The target was a WapI family immunity protein from Actinomycetes.

Target sequence: MRLSSCGGASVELRPVRYEFPAAKSVTMGDERDEWDANWLVVRGDVRVPGGRGWSFTDPCLTTWEAGDPGRWLCRVAARQVACCPDSDEEAEDMLSFTEPNLAVSLTEQDPHVAHIRVHLSAEATPPWMVGDARWWWGAFCLSPQVGIEEIRHAAERWEWELEPFPIR

Starting minibinder: MSDEERKKEALEALEEFKKTMDTEDPPYYLYMYREFYRLANKLGSKEAFKIFMEYRDFYREVMRKYFAKQ

Predicted complex (target, then binder):
Amino acid sequence: MRLSSCGGASVELRPVRYEFPAAKSVTMGDERDEWDANWLVVRGDVRVPGGRGWSFTDPCLTTWEAGDPGRWLCRVAARQVACCPDSDEEAEDMLSFTEPNLAVSLTEQDPHVAHIRVHLSAEATPPWMVGDARWWWGAFCLSPQVGIEEIRHAAERWEWELEPFPIR
Amino acid sequence: MSDEERKKEALEALEEFKKTMDTEDPPYYLYMYREFYRLANKLGSKEAFKIFMEYRDFYREVMRKYFAKQ
Repeated sequence: MRLSSCGGASVELRPVRYEFPAAKSVTMGDERDEWDANWLVVRGDVRVPGGRGWSFTDPCLTTWEAGDPGRWLCRVAARQVACCPDSDEEAEDMLSFTEPNLAVSLTEQDPHVAHIRVHLSAEATPPWMVGDARWWWGAFCLSPQVGIEEIRHAAERWEWELEPFPIR
Repeated sequence: MSDEERKKEALEALEEFKKTMDTEDPPYYLYMYREFYRLANKLGSKEAFKIFMEYRDFYREVMRKYFAKQ
């Protein structure tokens, strides 16, 4: 999926592979096989306004939560997501995941544009961030202003890119 | 809740989680891992979050070594 402002901030995310082999053994326990088999490696490409970009590649989503970004974007396009101007992890309509790398929230929504705040932490932060600041949840924020039709397209693209990576 | 109390809760939760880890035959912990991580994040303490991130890196290393031996 790609979330971008014209001439400004952009975030592109795609699933690229499973982290570990498919489960093969009952001796390893059914629970471990499901958990380990279901980590997805995500590639992210990020640009800041007027700045340089960076990329990251990290096993930061599970297959059980991988459908949530597309569903969340559809809810935004349908005006079913509450705006959260403050960056608060307790916000009811904020989307977060098992790993801290990615989170999304809606700060503002006009009739034609949504202001989507993308939280980047840990391996997803800019390579020029130093010290412990990069390891805090929501350490870096980027807020592309995205047209509603572009949001629908991003959701569809995400679902299409997930097709090779079912829950297994 | 104070930052010291938040850090204490995070350390206690981490110690409980560690008691269940076997590096030679690592158990499956997705639900416990998610709950522990969400608790650390909800505590809102930078130190508690750092403690969790150290454990996550340890867990990832254990799993990579485990699968390298398969």

All structures and binding outcomes described here were computed, not measured.

The first candidate changed binder asparagine 41 to methionine and arginine 60 to alanine. The asparagine had contacted target Glu89 and Trp137, while the arginine formed salt bridges with Asp58, Glu99 and Glu123. Under these mutations, predicted binding was worse. No reliable pose emerged, perhaps because that acidic cluster lost a countercharge.

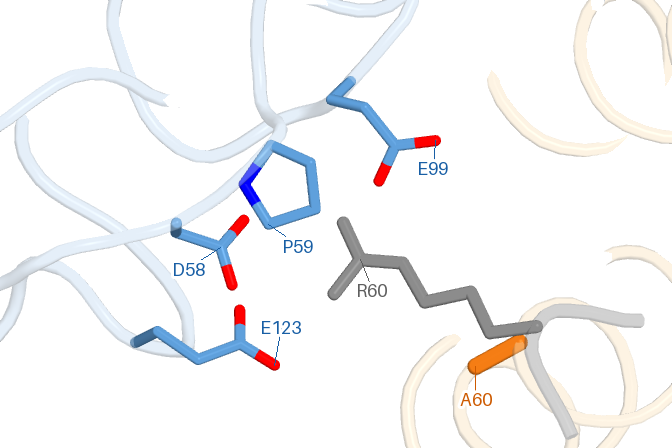
Arginine 60 to alanine beside Asp58, Glu99 and Glu123, with the old side chain gray, the new orange and target residues blue. Here and below, any dashes link polar atoms that lie close in one sampled model; the text counts only contacts that most of the models share.

Next came glycine 44 to serine and methionine 63 to tyrosine. The glycine had grazed target Trp136; the methionine lay against Phe20, Arg32 and Asp36. The modelled effect on binding was detrimental. The binder's placement became uncertain, leaving the cause unclear.

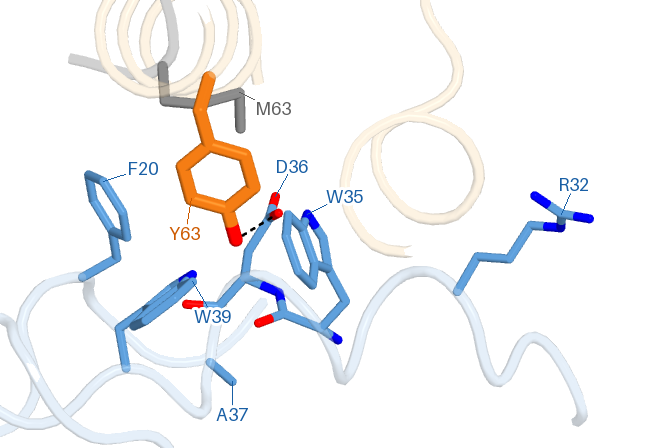
Methionine 63 to tyrosine among target Phe20, Arg32 and Asp36.

Leucine 30 to isoleucine, serine 45 to alanine and phenylalanine 49 to tyrosine followed. The leucine had touched target Trp35, the serine skimmed Trp136, and the phenylalanine met Pro100 and Trp135 through Trp137. Binding dropped, per the model. There was no dependable pose to show why.

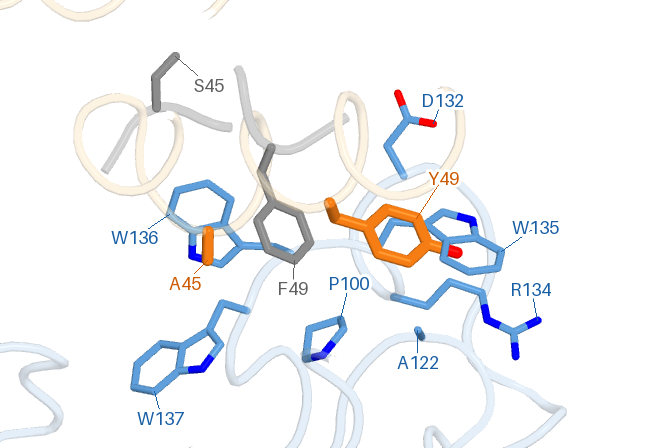
Phenylalanine 49 to tyrosine and serine 45 to alanine near target Pro100 and Trp135 through Trp137.

Lysine 50 to alanine, arginine 60 to lysine and methionine 63 to phenylalanine altered the partners of target Asp132, the acidic cluster and Phe20, respectively. With these mutations, predicted binding was worse. The complex was poorly defined, possibly through disrupted salt bridges.

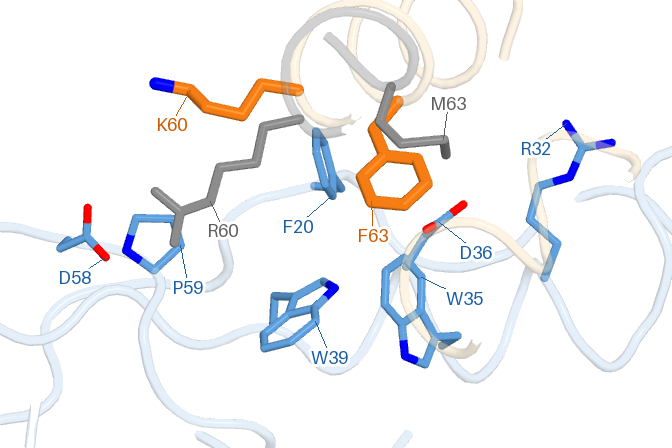
Arginine 60 to lysine and methionine 63 to phenylalanine near target Phe20, Asp36 and Asp58.

Arginine 60 to alanine returned alongside phenylalanine 67 to valine, replacing a ring that had rested on target Phe20, Pro21 and Asp36. The computed effect was unfavorable. Again no trustworthy pose formed. Every replacement of arginine 60 had fared worse, though none was made alone.

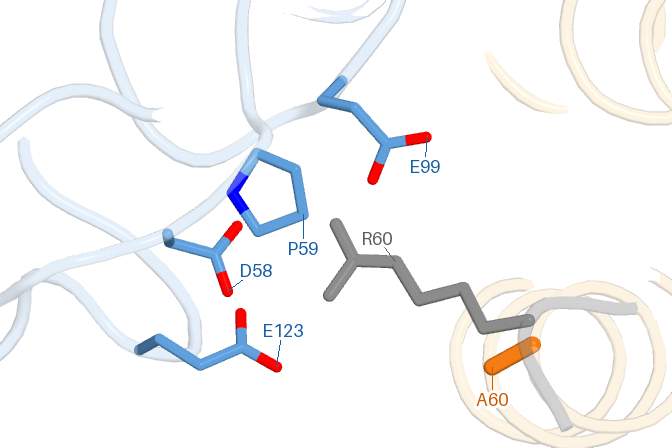
Arginine 60 to alanine facing target Asp58, Pro59, Glu99 and Glu123.

The starting design then received phenylalanine 49 to leucine, methionine 63 to lysine and tyrosine 66 to arginine. The first two had contacted the target's tryptophan cluster and Phe20 region; the tyrosine only brushed Arg32. Binding rose greatly, per the model, and this became the parent sequence. In a shifted pose, the leucine touched target Trp135 and Trp136, the lysine paired with Glu19 while lying against Phe20 and Trp39, and the arginine bridged Asp33 and Asp36 despite nearby Arg32. Charge complementarity plausibly helped, but no mutation was isolated.

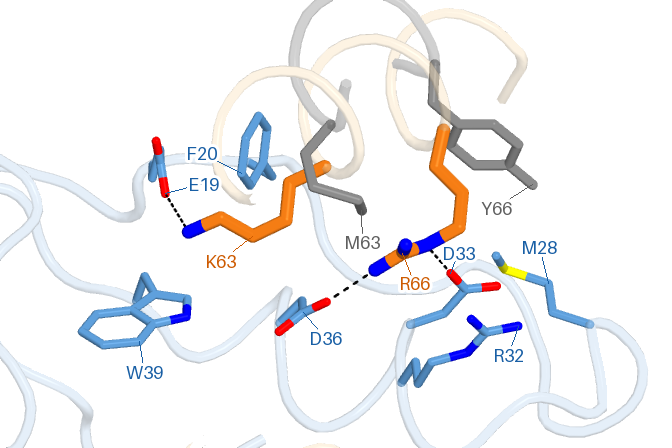
Methionine 63 to lysine and tyrosine 66 to arginine near target Glu19, Phe20, Asp33 and Asp36.

The following candidate combined tyrosine 33 to phenylalanine with leucine 49 to phenylalanine. The tyrosine had hydrogen-bonded to target Glu99, and the leucine touched Trp135 and Trp136. Under this pair, predicted binding was worse. Position 49 regained target Pro100 and Trp137, but the hydrogen bond vanished with the hydroxyl. Extra packing apparently did not compensate.

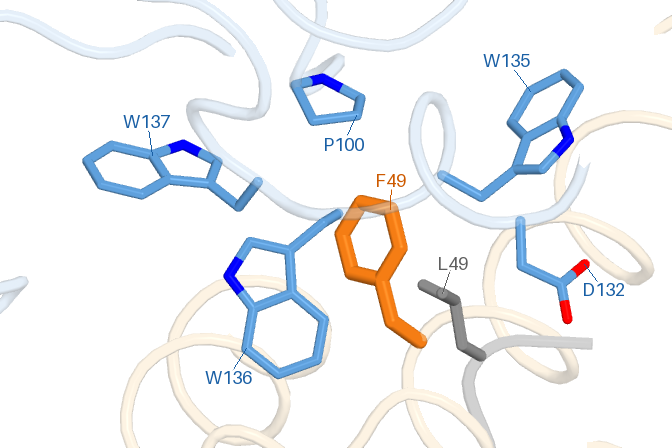
Leucine 49 to phenylalanine against target Pro100 and Trp135 through Trp137.

Tyrosine 37 to lysine came with lysine 46 to alanine and arginine 64 to asparagine. The tyrosine had rested on target Pro100 and hydrogen-bonded to the backbone of Trp135 through Trp137; the others grazed Trp136 and Phe20. The modelled effect was strongly detrimental. The new lysine bonded to target Phe97's backbone instead, suggesting the loss of an aromatic anchor.

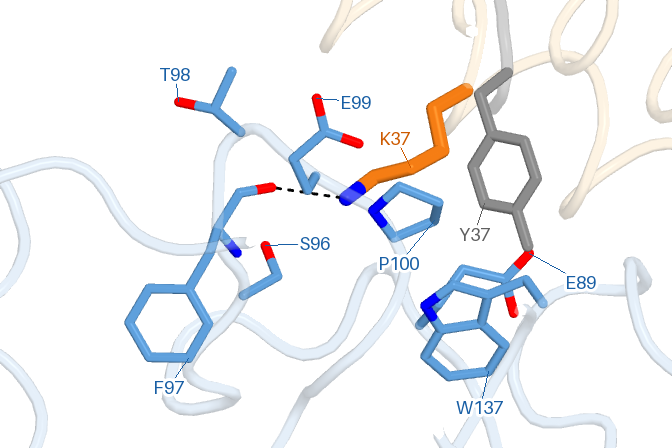
Tyrosine 37 to lysine near target Phe97, Pro100 and Trp137.

Next were aspartate 22 to glutamine, glutamate 24 to histidine and arginine 66 to proline. The aspartate had made a backbone hydrogen bond to target Arg32, which the glutamate brushed, and the arginine bridged Asp33 and Asp36. Predicted binding fell. Positions 22 and 24 disengaged, while the proline touched target Phe20 and Asp36 without salt bridges and may have strained its helix.

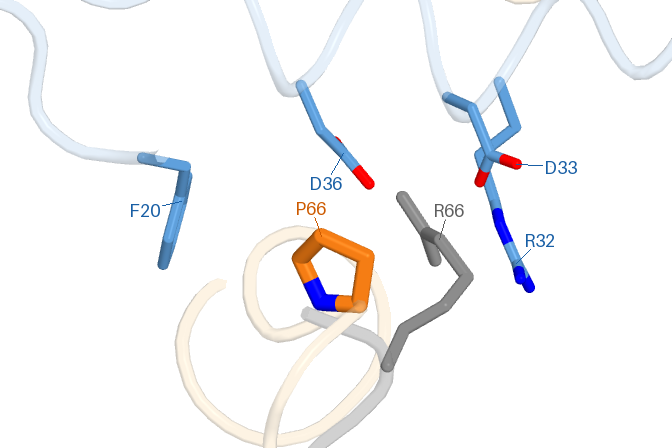
Arginine 66 to proline beside target Phe20, Asp33 and Asp36.

Asparagine 41 to proline and arginine 66 to glutamate replaced residues bonded to the target's Trp137 backbone and to Asp33 and Asp36, respectively. Under these mutations, computed binding was far worse. The pose moved, the proline only skimmed target Glu90, and the glutamate found no lasting partner. Helix disruption and charge repulsion were both plausible.

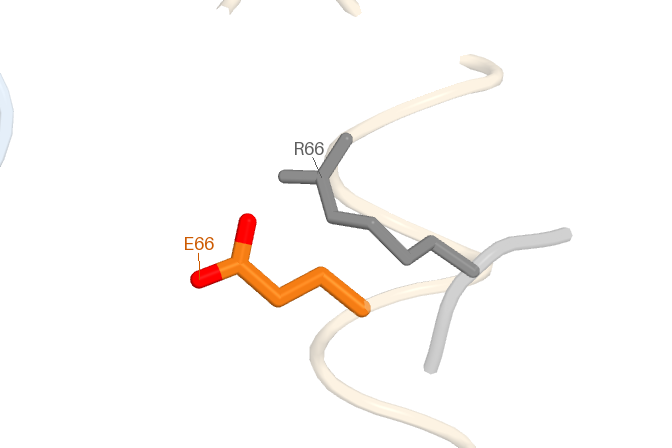
Arginine 66 to glutamate, with no target residue near enough to draw.

Methionine 21 to asparagine accompanied tyrosine 37 to lysine. The methionine had made a backbone hydrogen bond to target Arg32, while the tyrosine lay against Pro100 and Trp137. The predicted effect was severely detrimental. The binder shifted, the asparagine disengaged, and the lysine scarcely reached target Ser96 and Phe97. Two large losses now implicated removal of the tyrosine.

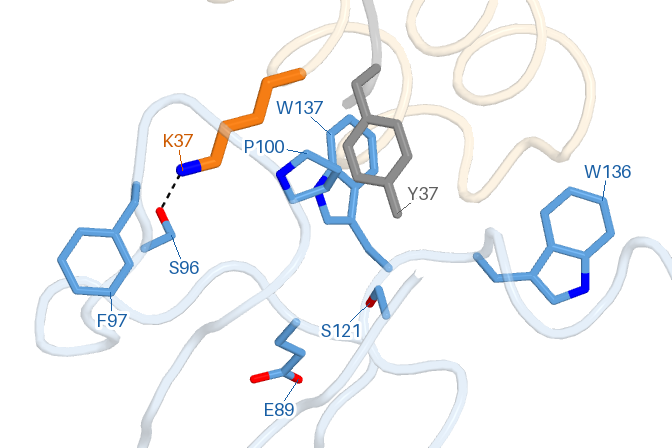
Tyrosine 37 to lysine among target Ser96, Phe97, Pro100 and Trp137.

Serine 45 to aspartate and glutamine 70 to glutamate altered loop residues that had lightly touched target Trp136 and the region around Lys24, respectively. Binding held about steady, per the model, and the parent sequence stayed. The aspartate remained peripheral and the glutamate made no consistent contact.

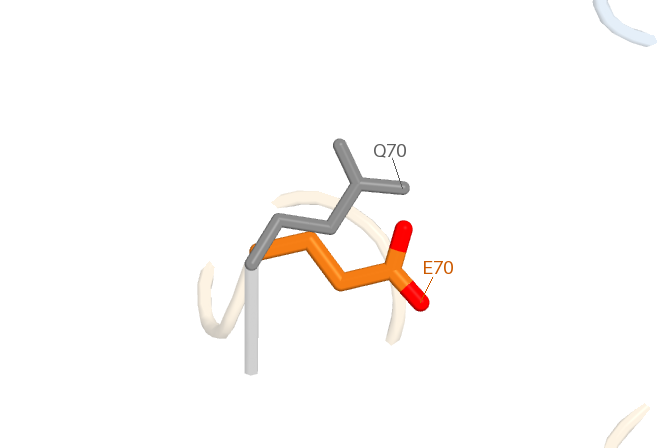
Glutamine 70 to glutamate, with no target residue within drawing range.

Asparagine 41 to glycine and leucine 49 to phenylalanine changed two residues contacting the target's tryptophan cluster. With both, predicted binding was far worse. The phenylalanine touched more of the cluster, but the glycine lost the hydrogen bond to target Trp137, and binder Tyr37 lost bonds to the target backbone. That polar network probably mattered more than added bulk.

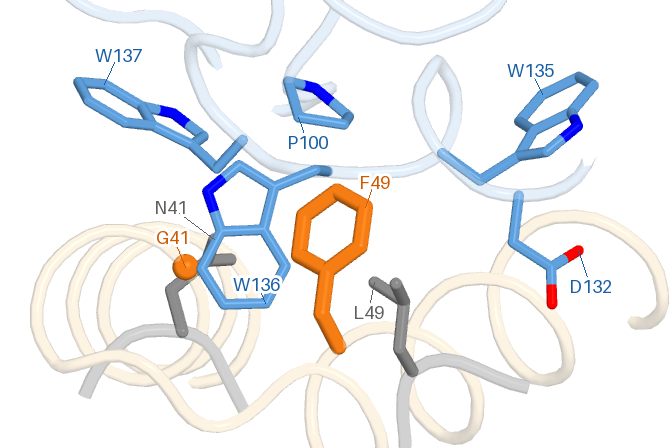
Leucine 49 to phenylalanine and asparagine 41 to glycine beside target Trp135 through Trp137.

Aspartate 22 to glutamate, arginine 66 to lysine and glutamine 70 to phenylalanine followed. The originals had respectively bonded to target Arg32, bridged Asp33 and Asp36, and brushed the Lys24 region. The computed effect was strongly unfavorable. The lysine kept both salt bridges while the other two made no steady contact, which hardly explained so large a loss.

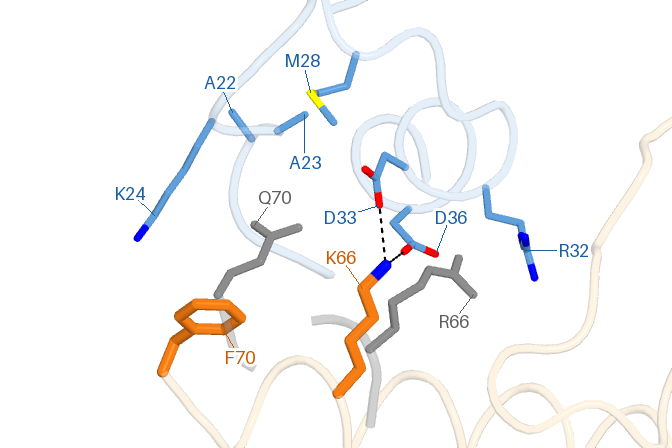
Arginine 66 to lysine and glutamine 70 to phenylalanine near target Lys24, Asp33 and Asp36.

Serine 45 to aspartate, at the fringe of target Trp136, was then tried alone. Binding rose, per the model, giving a new parent sequence. The aspartate still only grazed that tryptophan, but binder Asp22 and Arg38 gained salt bridges to target Arg32 and Glu90, respectively. The benefit seemed indirect, and glutamate 70 had presumably offset it earlier.

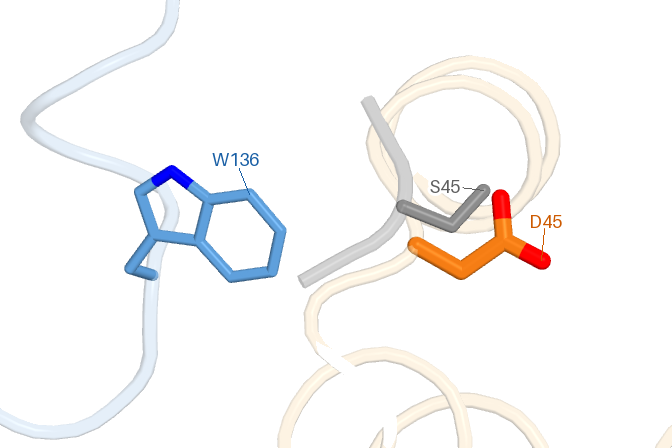
Serine 45 to aspartate beside target Trp136.

Leucine 30 to phenylalanine was paired with lysine 42 to phenylalanine. The leucine had sat against target Trp35 and Thr98, and the lysine paired with Glu90. Under these mutations, predicted binding was far worse. Position 30 additionally reached target Trp39, but position 42 disengaged. The lost salt bridge or crowding at 30 could have been responsible.

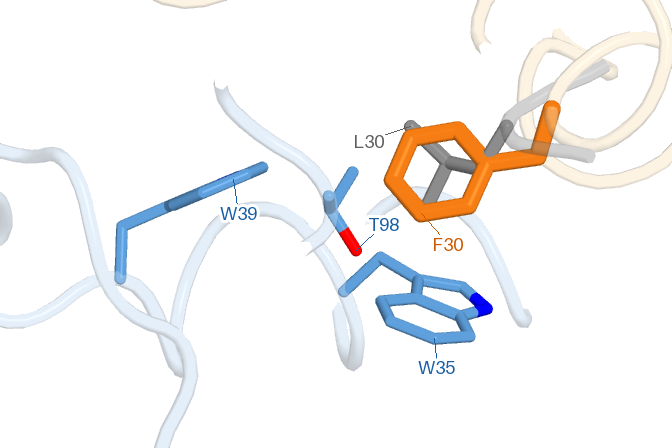
Leucine 30 to phenylalanine against target Trp35, Trp39 and Thr98.

Proline 26 to isoleucine came with tyrosine 29 to phenylalanine. The proline had touched target Arg32 and Trp35; the tyrosine had no regular target partner. The modelled effect was favorable, and both were kept. The isoleucine rested on target Trp35, the phenylalanine stayed off the interface, and binder Arg34 gained contacts with target Ser96 and Phe97. A branched hydrophobic side chain may have suited the tryptophan, though either mutation could have helped.

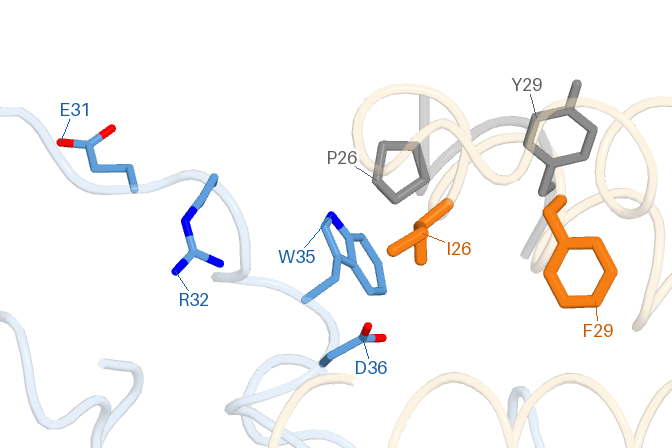
Proline 26 to isoleucine and tyrosine 29 to phenylalanine, with target Arg32 and Trp35.

That candidate was the best overall, predicted to bind far better than the start: MSDEERKKEALEALEEFKKTMDTEDIPYFLYMYREFYRLANKLGDKEALKIFMEYRDFYREVKRKRFAKQ

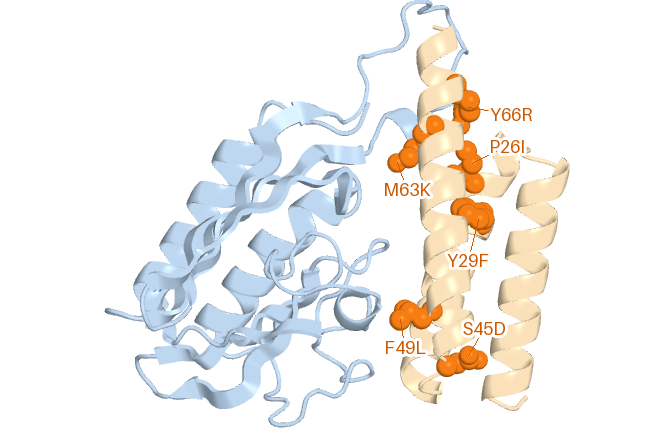
The final complex, with the target pale blue, the binder pale orange and mutated side chains as orange spheres.

Overall, the predictions favored positive charge facing the target's acids: binder Arg56 and Arg60 at the cluster around Asp58 and Glu99, Lys63 at Glu19, Arg66 at Asp33 and Asp36, and Arg38 and Lys42 at Glu90. They favored hydrophobic cover for its aromatics, with binder Ile26 and Leu30 on target Trp35, Leu49 on Trp135 and Trp136, and Phe67 on Phe20. Hydrogen bonds completed the interface, from binder Tyr33 to target Glu99 and from binder Tyr37 and Asn41 to the target's Trp137 backbone.

Although the evidence came from combined mutations, the predictions argued against lysine at binder position 37, glycine or proline at 41, removing positive charge at 42, 60 or 66, and trading polar contacts for extra aromatic bulk.